The target is a putative response regulator from Streptomyces, and the binder is a nanobody.

Target sequence: MEATSTGKSRNPVPDPSVTVSVHGPDPLARAGVVRHLDQQPSVELTHRTGTVAVMLAERLDARAGAELRHLVRGGRQRVVLVAGELREAELLTVMEYGVRAVLWQHRTTPRRLLRAVHRAARAERGEPCGVDRRLTDLFPR

Starting nanobody: QVQLVESGGALVQPGGSLRLSCAASGFAVDLLEMRWYRQAPGKEREWVAGMEPLDDSTSYEDSVKGRFTISRDDARNTVYLQMNSLKPEDTAVYYCNVELDRDYWGQGTQVTVSS

Predicted structure:
Amino acid sequence: MEATSTGKSRNPVPDPSVTVSVHGPDPLARAGVVRHLDQQPSVELTHRTGTVAVMLAERLDARAGAELRHLVRGGRQRVVLVAGELREAELLTVMEYGVRAVLWQHRTTPRRLLRAVHRAARAERGEPCGVDRRLTDLFPR
Amino acid sequence: QVQLVESGGALVQPGGSLRLSCAASGFAVDLLEMRWYRQAPGKEREWVAGMEPLDDSTSYEDSVKGRFTISRDDARNTVYLQMNSLKPEDTAVYYCNVELDRDYWGQGTQVTVSS
Repeated sequence: MEATSTGKSRNPVPDPSVTVSVHGPDPLARAGVVRHLDQQPSVELTHRTGTVAVMLAERLDARAGAELRHLVRGGRQRVVLVAGELREAELLTVMEYGVRAVLWQHRTTPRRLLRAVHRAARAERGEPCGVDRRLTDLFPR
Repeated sequence: QVQLVESGGALVQPGGSLRLSCAASGFAVDLLEMRWYRQAPGKEREWVAGMEPLDDSTSYEDSVKGRFTISRDDARNTVYLQMNSLKPEDTAVYYCNVELDRDYWGQGTQVTVSS
């Protein structure tokens, strides 16, 4: 196996990079995000399971929801969702699947996305593995 | 169902401090951007402070920078606004806000700064 790195920086890198996969039904939106993240020395893109999955969806329709459910299967990836909009019912799905953050397409910049990716990666180190939010504590009875 | 409930508003003297709370239900407060707004008598509701999901990046309206601090407690699912060095022009109803397909608001909590 060749691990030939086409490093994004020639300088020594003191911090480990975050492995990121990019998903969503719109190939143009994915390509845009991939292009920006590929320019970041602190990010390593992968087509396999990364530490963080970035999921892009203008709407969380049935197809996008199924893709999101597939991404969270196995519990290894922290998902950051970049959405055009979410209705209250779709928010329930997002929370049940354990999405770590929702960013809005109309407010997200490359810098904001990069910060969210790094924060999502670090959250695992700041909390015990397998700590789930108690969904019943978030809903009225 | 998304609900936001503000509390902590009071009458204080100029130069005083208050801490407002926003208890959220229906979503985790670290999942979405959380914001504080205020509405003074006879004026439009205006943005005061915001906090990014996970990133903990915060932003503030110019007139409150250095005096107000937004924070959150994920275990209590609550967002706070610490208000220091209060001035009479800070008198307003303060609202917690989250955006989905539309803006959601709490009922507001009254802050009055007067001698």

Residues are numbered sequentially along each chain as shown. Every structure, contact and outcome here comes from a structure prediction model's view of the interface; none has been tested by experiment.

The first mutant carries L32V + D101L. L32, in CDR1, packs against V102 and W104 of the target. D101, in CDR3, pairs backbone to backbone with the target's L86 and lies against R87. The binder bearing L32V + D101L is predicted to underperform the parent by a wide margin. The model no longer places it on the target with confidence, so there are no new contacts to read. One possible reason is that valine, smaller than leucine, covers less of the hydrophobic surface at V102 and W104. The starting design remains the parent.

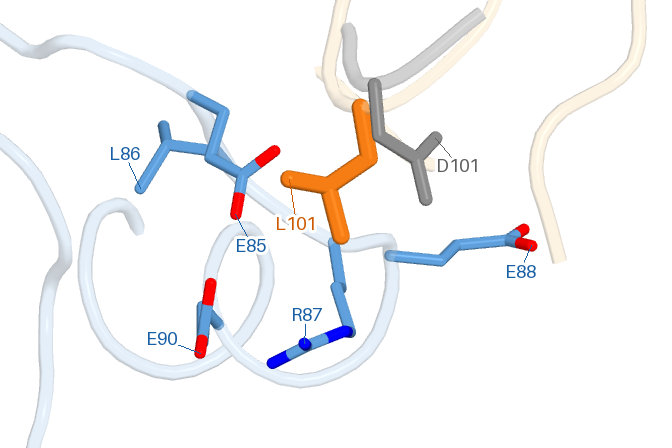
D101L in orange over the original aspartate in gray, modelled onto the parent's pose, with target residues E85, L86, R87, E88 and E90 in blue. Throughout, dashed lines are the polar contacts of just the one model drawn; the description keeps to bonds found in a majority of the models.

Next comes S57G + D101Y. S57, in CDR2, makes only marginal contact with the target's R115; D101 is the same CDR3 residue beside L86 and R87. Of the two, the parent and the S57G + D101Y mutant, the better predicted binder is the mutant, by a clear margin. Y101 keeps the backbone pairing with L86 and now packs on E85, L86 and R87, while G57 stays at the margin, near R115 and R119. The larger aromatic side chain probably buries more of the target's surface, though the pair was not separated. Both mutations carry forward into the new parent.

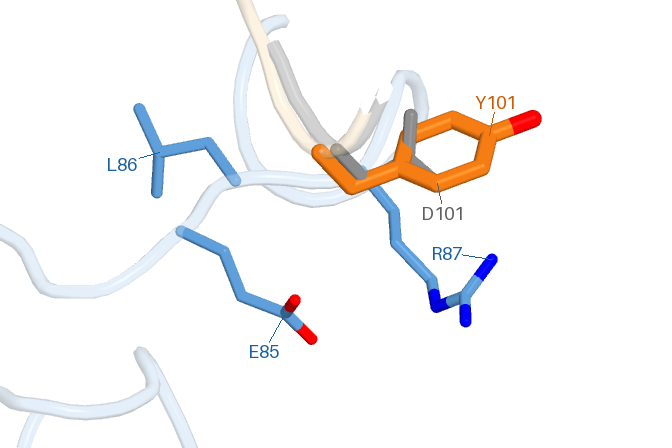
D101Y, with target residues E85, L86 and R87.

The following mutant combines E99D + Y101F, both in CDR3. E99 hydrogen-bonds to the target's H106 and packs on W104; Y101 covers E85, L86 and R87. What E99D + Y101F produces, where the target is concerned, is much weaker predicted binding, with no reliable placement of the nanobody. Aspartate has the same charge as glutamate but is shorter, so it may not reach H106 as well. Y101F removes only a hydroxyl, and its share of the loss is unknown. The parent stands.

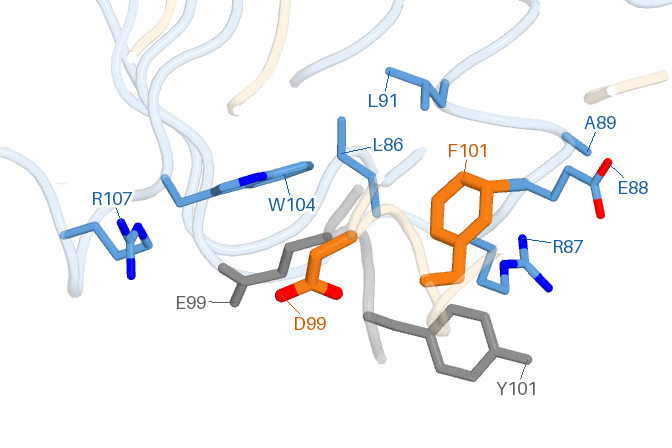
Y101F and E99D, with target residues L86, R87, E88, A89, L91, W104 and R107.

F27L + G57A pairs a CDR1 mutation with one in CDR2. F27 packs on the target's L91, and G57 sits loosely near R115 and R119. Predicted binding to the target is what is examined for the F27L + G57A mutant, and the result is a clear loss relative to the parent. L27 is left with slight contacts to L91, M95 and L138, and A57 with a slight one to R115. Losing the broad aromatic ring at position 27 is a plausible cause. Neither mutation is kept.

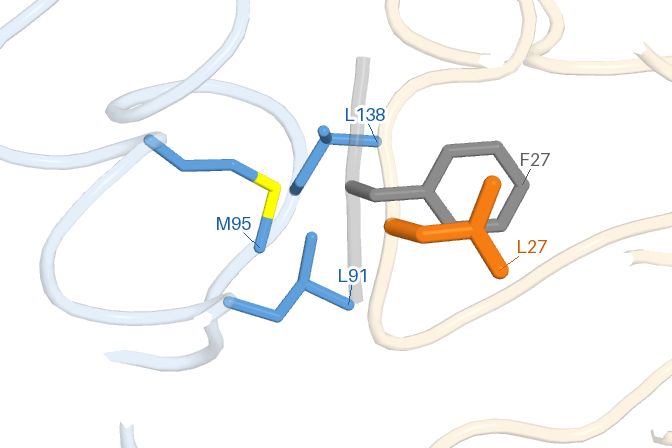
F27L, with target residues L91, M95 and L138.

L32V + L54I changes two leucines to beta-branched residues. L32 packs on V102 and W104; L54, in CDR2, packs on R100, A101, R119 and A120 of the target. L32V + L54I: a far worse binder, by prediction. The model finds no dependable pose. Both replacements are still hydrophobic, so polarity is not the issue; as in the earlier L32V mutant, the smaller side chain facing W104 may be at fault. The parent is unchanged.

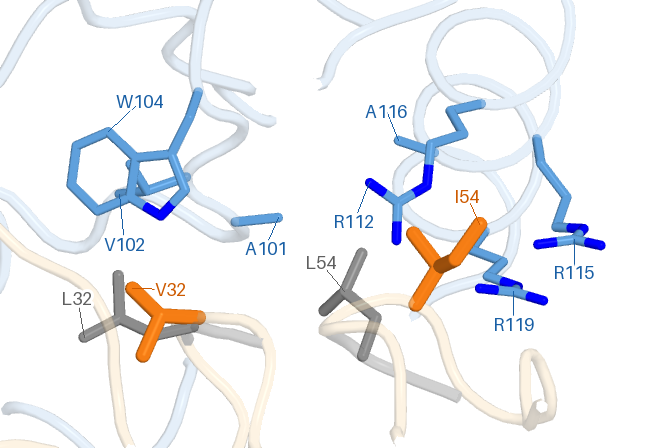
L54I and L32V, modelled onto the parent's pose, with target residues A101, V102, W104, R112, R115, A116 and R119.

The next mutant has E33Q + L54E. E33, in CDR1, forms a salt bridge with the target's R107, and L54 has the CDR2 contacts just described. The binder bearing E33Q + L54E is predicted to fall far short of the parent, and its position on the target is unresolved. Glutamine is neutral, so it cannot replace the salt bridge to R107, which may account for part of the loss. The parent keeps E33 and L54.

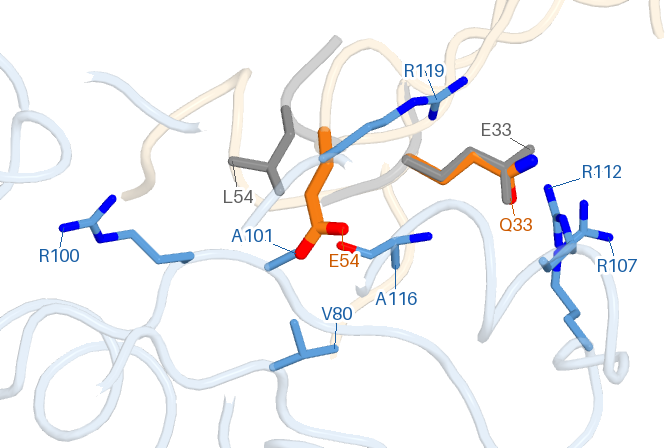
L54E and E33Q, modelled onto the parent's pose, with target residues V80, R100, A101, R107, R112, A116 and R119.

D30R + Y101S reverses a charge in CDR1 and shrinks a side chain in CDR3. D30 forms a salt bridge with the target's R134; Y101 packs on E85, L86 and R87. Of the two, the parent and the D30R + Y101S mutant, the better predicted binder is clearly the parent. R30 finds a new partner in the target's E127, and S101 keeps the backbone bond to L86 but loses the packing. The binder's G26 and N77 also lose their contacts with L138. Serine is probably too small to cover the surface that tyrosine did. Both mutations are dropped.

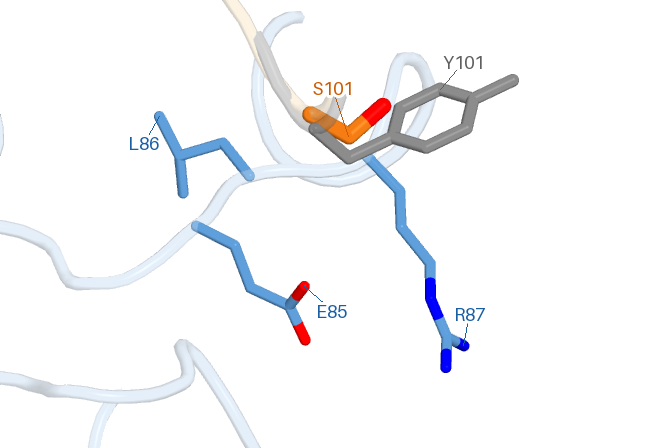
Y101S, with target residues E85, L86 and R87.

R35Y + L54A comes next. R35, in CDR1, sits close to the target's R107, like charge against like; L54 packs on R100, A101, R119 and A120. What R35Y + L54A produces, where the target is concerned, is much tighter predicted binding. Y35 hydrogen-bonds to R107 and packs on it, while A54 rests on R115. Nearby, D30 now forms a salt bridge with R119, and E52 and D56 pack on R112 and R115; the contacts of G26 and N77 with L138 disappear. Replacing a repulsion with a favorable contact is a likely contributor, but the mutations were made together. Both join the parent.

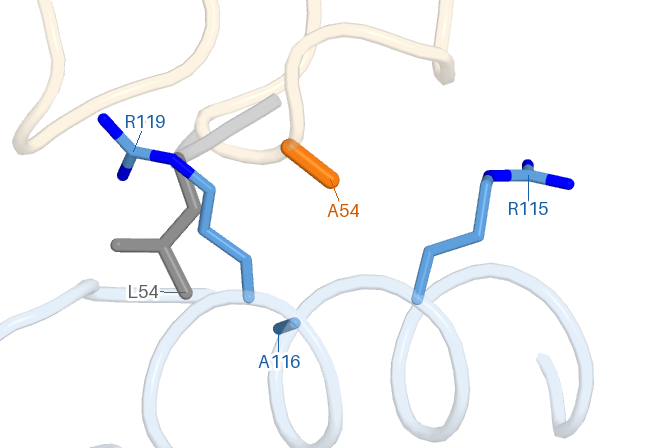
L54A, with the old binder laid onto the new pose, and target residues R115, A116 and R119.

Now A54E + Y101A. In this parent A54 packs on the target's R115, and Y101 on L86 and R87. Predicted binding to the target is what is examined for the A54E + Y101A mutant, and the result is a large loss relative to the parent. E54 actually touches more, packing on R115, A116 and R119, so its own contacts do not explain the result. A101 keeps the backbone bond to L86 and some packing on R87, but its small side chain no longer covers L86. Elsewhere, D74 loses a salt bridge with R119 and Y104 its packing on E88. The parent stays.

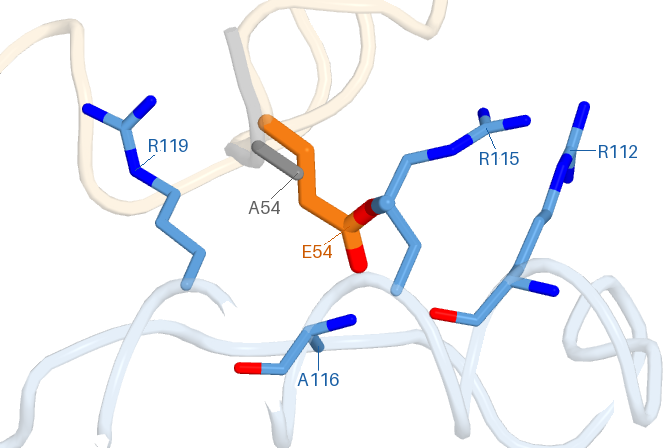
A54E, with target residues R112, R115, A116 and R119.

G26I + Y35W alters CDR1 twice. G26 makes slight contact with the target's L91 and M95; Y35 hydrogen-bonds to R107 and packs on it. G26I + Y35W: a far worse binder, by prediction. I26 gains little, brushing L92 and M95. W35 still packs on R107 but without the hydrogen bond, and that lost polar contact may matter. The parent keeps G26 and Y35.

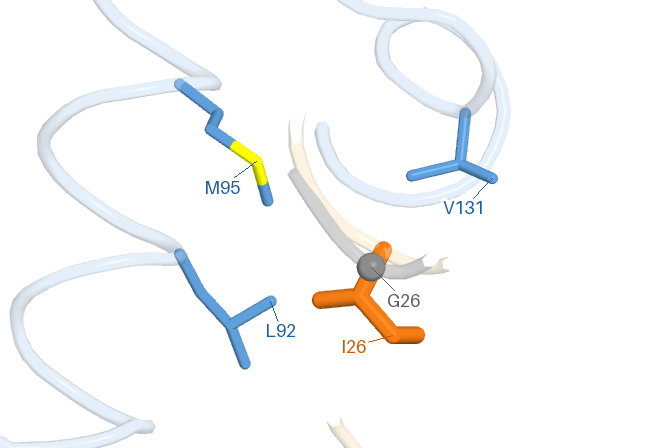
G26I, with the old binder laid onto the new pose, and target residues L92, M95 and V131.

In D55N + Y101V, the CDR2 residue D55 starts with a salt bridge to the target's R119, and Y101 with its packing on L86 and R87. The binder bearing D55N + Y101V is predicted to perform far worse than the parent. N55 only packs on R119, and V101 retains R87 and the backbone bond but not the packing on L86. D56 picks up a salt bridge with R119, while D30 and D74 lose theirs. Asparagine's lack of charge probably weakens the attraction to R119. Neither mutation is kept.

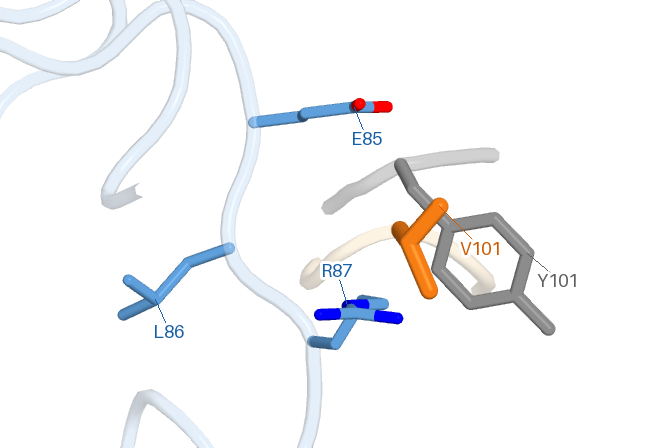
Y101V, with target residues E85, L86 and R87.

L31K + Y104V follows. L31, in CDR1, packs on the target's V94, M95, V99, A101 and V102 and pairs backbone to backbone with V102; Y104, in CDR3, hydrogen-bonds to E88 and packs on it. Of the two, the parent and the L31K + Y104V mutant, the better predicted binder is the parent, by a wide margin. The mutant has no trustworthy pose. A charged lysine is poorly suited to such a hydrophobic patch. The parent is unchanged.

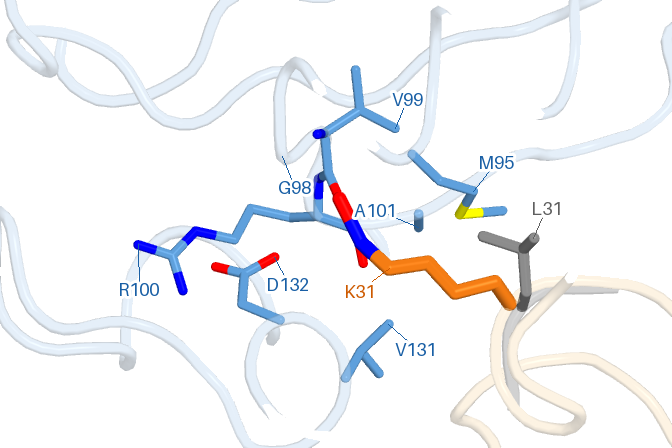
L31K, with target residues M95, G98, V99, R100, A101, V131 and D132.

G26Q + D55N revisits two positions. G26 barely meets L91 and M95, and D55 holds its salt bridge with R119. What G26Q + D55N produces, where the target is concerned, is clearly weaker predicted binding. Q26 packs on the target's F139, but N55 again only packs on R119, the D30 and D74 salt bridges with R119 vanish, and A54 leaves R115. Losing negative charge around R119 is the likeliest reason. Both mutations are set aside.

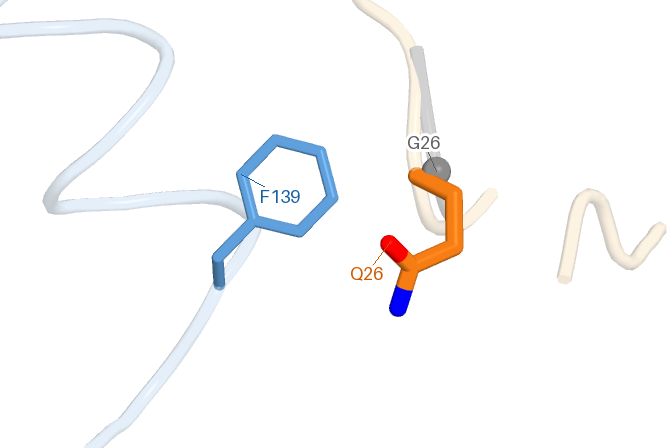
G26Q, with the old binder laid onto the new pose, and target residue F139.

L31T + P53A trims two hydrophobic residues. L31 has the broad contacts already described, and P53, in CDR2, packs on the target's A101 and L103. Predicted binding to the target is what is examined for the L31T + P53A mutant, and the result is a severe loss relative to the parent, with no credible placement. Threonine is smaller and more polar than leucine, so it should fill the patch around M95 and V102 less well. The parent remains.

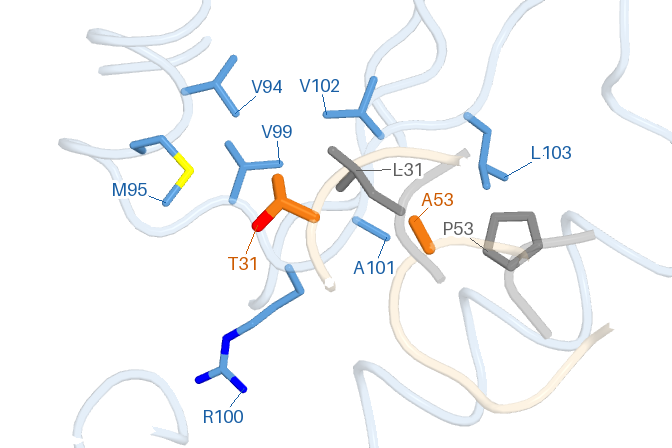
L31T and P53A, with target residues V94, M95, V99, R100, A101, V102 and L103.

P53Y + A54E changes neighbors in CDR2: P53 lies on A101 and L103, A54 on R115. P53Y + A54E: a far worse binder, by prediction, and again the model cannot settle on a pose. Tyrosine may simply be too large where proline fits against A101 and L103. Neither mutation is carried forward.

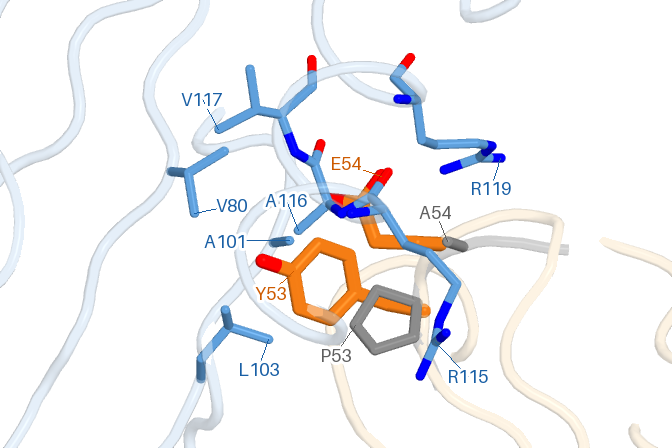
P53Y and A54E, modelled onto the parent's pose, with target residues A101, L103, R115 and R119 among those drawn.

The best design overall is therefore the parent carrying S57G, D101Y, R35Y and L54A, predicted to bind far better than the starting nanobody.

Final nanobody: QVQLVESGGALVQPGGSLRLSCAASGFAVDLLEMYWYRQAPGKEREWVAGMEPADDGTSYEDSVKGRFTISRDDARNTVYLQMNSLKPEDTAVYYCNVELYRDYWGQGTQVTVSS

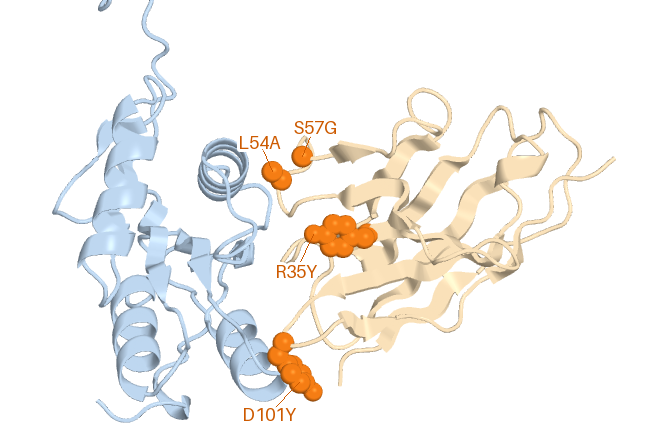
The whole final complex, with the target in pale blue, the binder in pale orange and the side chains that differ from the start as orange spheres.

The predictions favor a binder that puts compact hydrophobic side chains on the target's central strand and negative charge on its arginines. L31 and L32 cover the surface from V94 to W104, and every substitution tried there sits in a losing pair. P53 seems to want its own size, since pairs containing the smaller alanine or the larger tyrosine both fail. Around the hydrophobic center, E33 and D55 should stay acidic to meet R107, R112 and R119; both pairs with D55N lose. E99 is best left alone for H106, as is Y104 for E88. Position 35 favors tyrosine beside R107, over arginine and apparently over tryptophan. Position 101 favors tyrosine over L86 and R87: the pairs with serine, alanine and valine all lose, and phenylalanine remains unclear because it came with E99D. At 54, alanine is the predicted choice, and glutamate appears only in losing pairs despite the nearby arginines. What to avoid, then, is positive charge facing R107, polar or charged residues in place of L31, and neutral replacements for the acids. Because every mutation was made in a pair, these remain preferences for positions, not proven effects of single residues.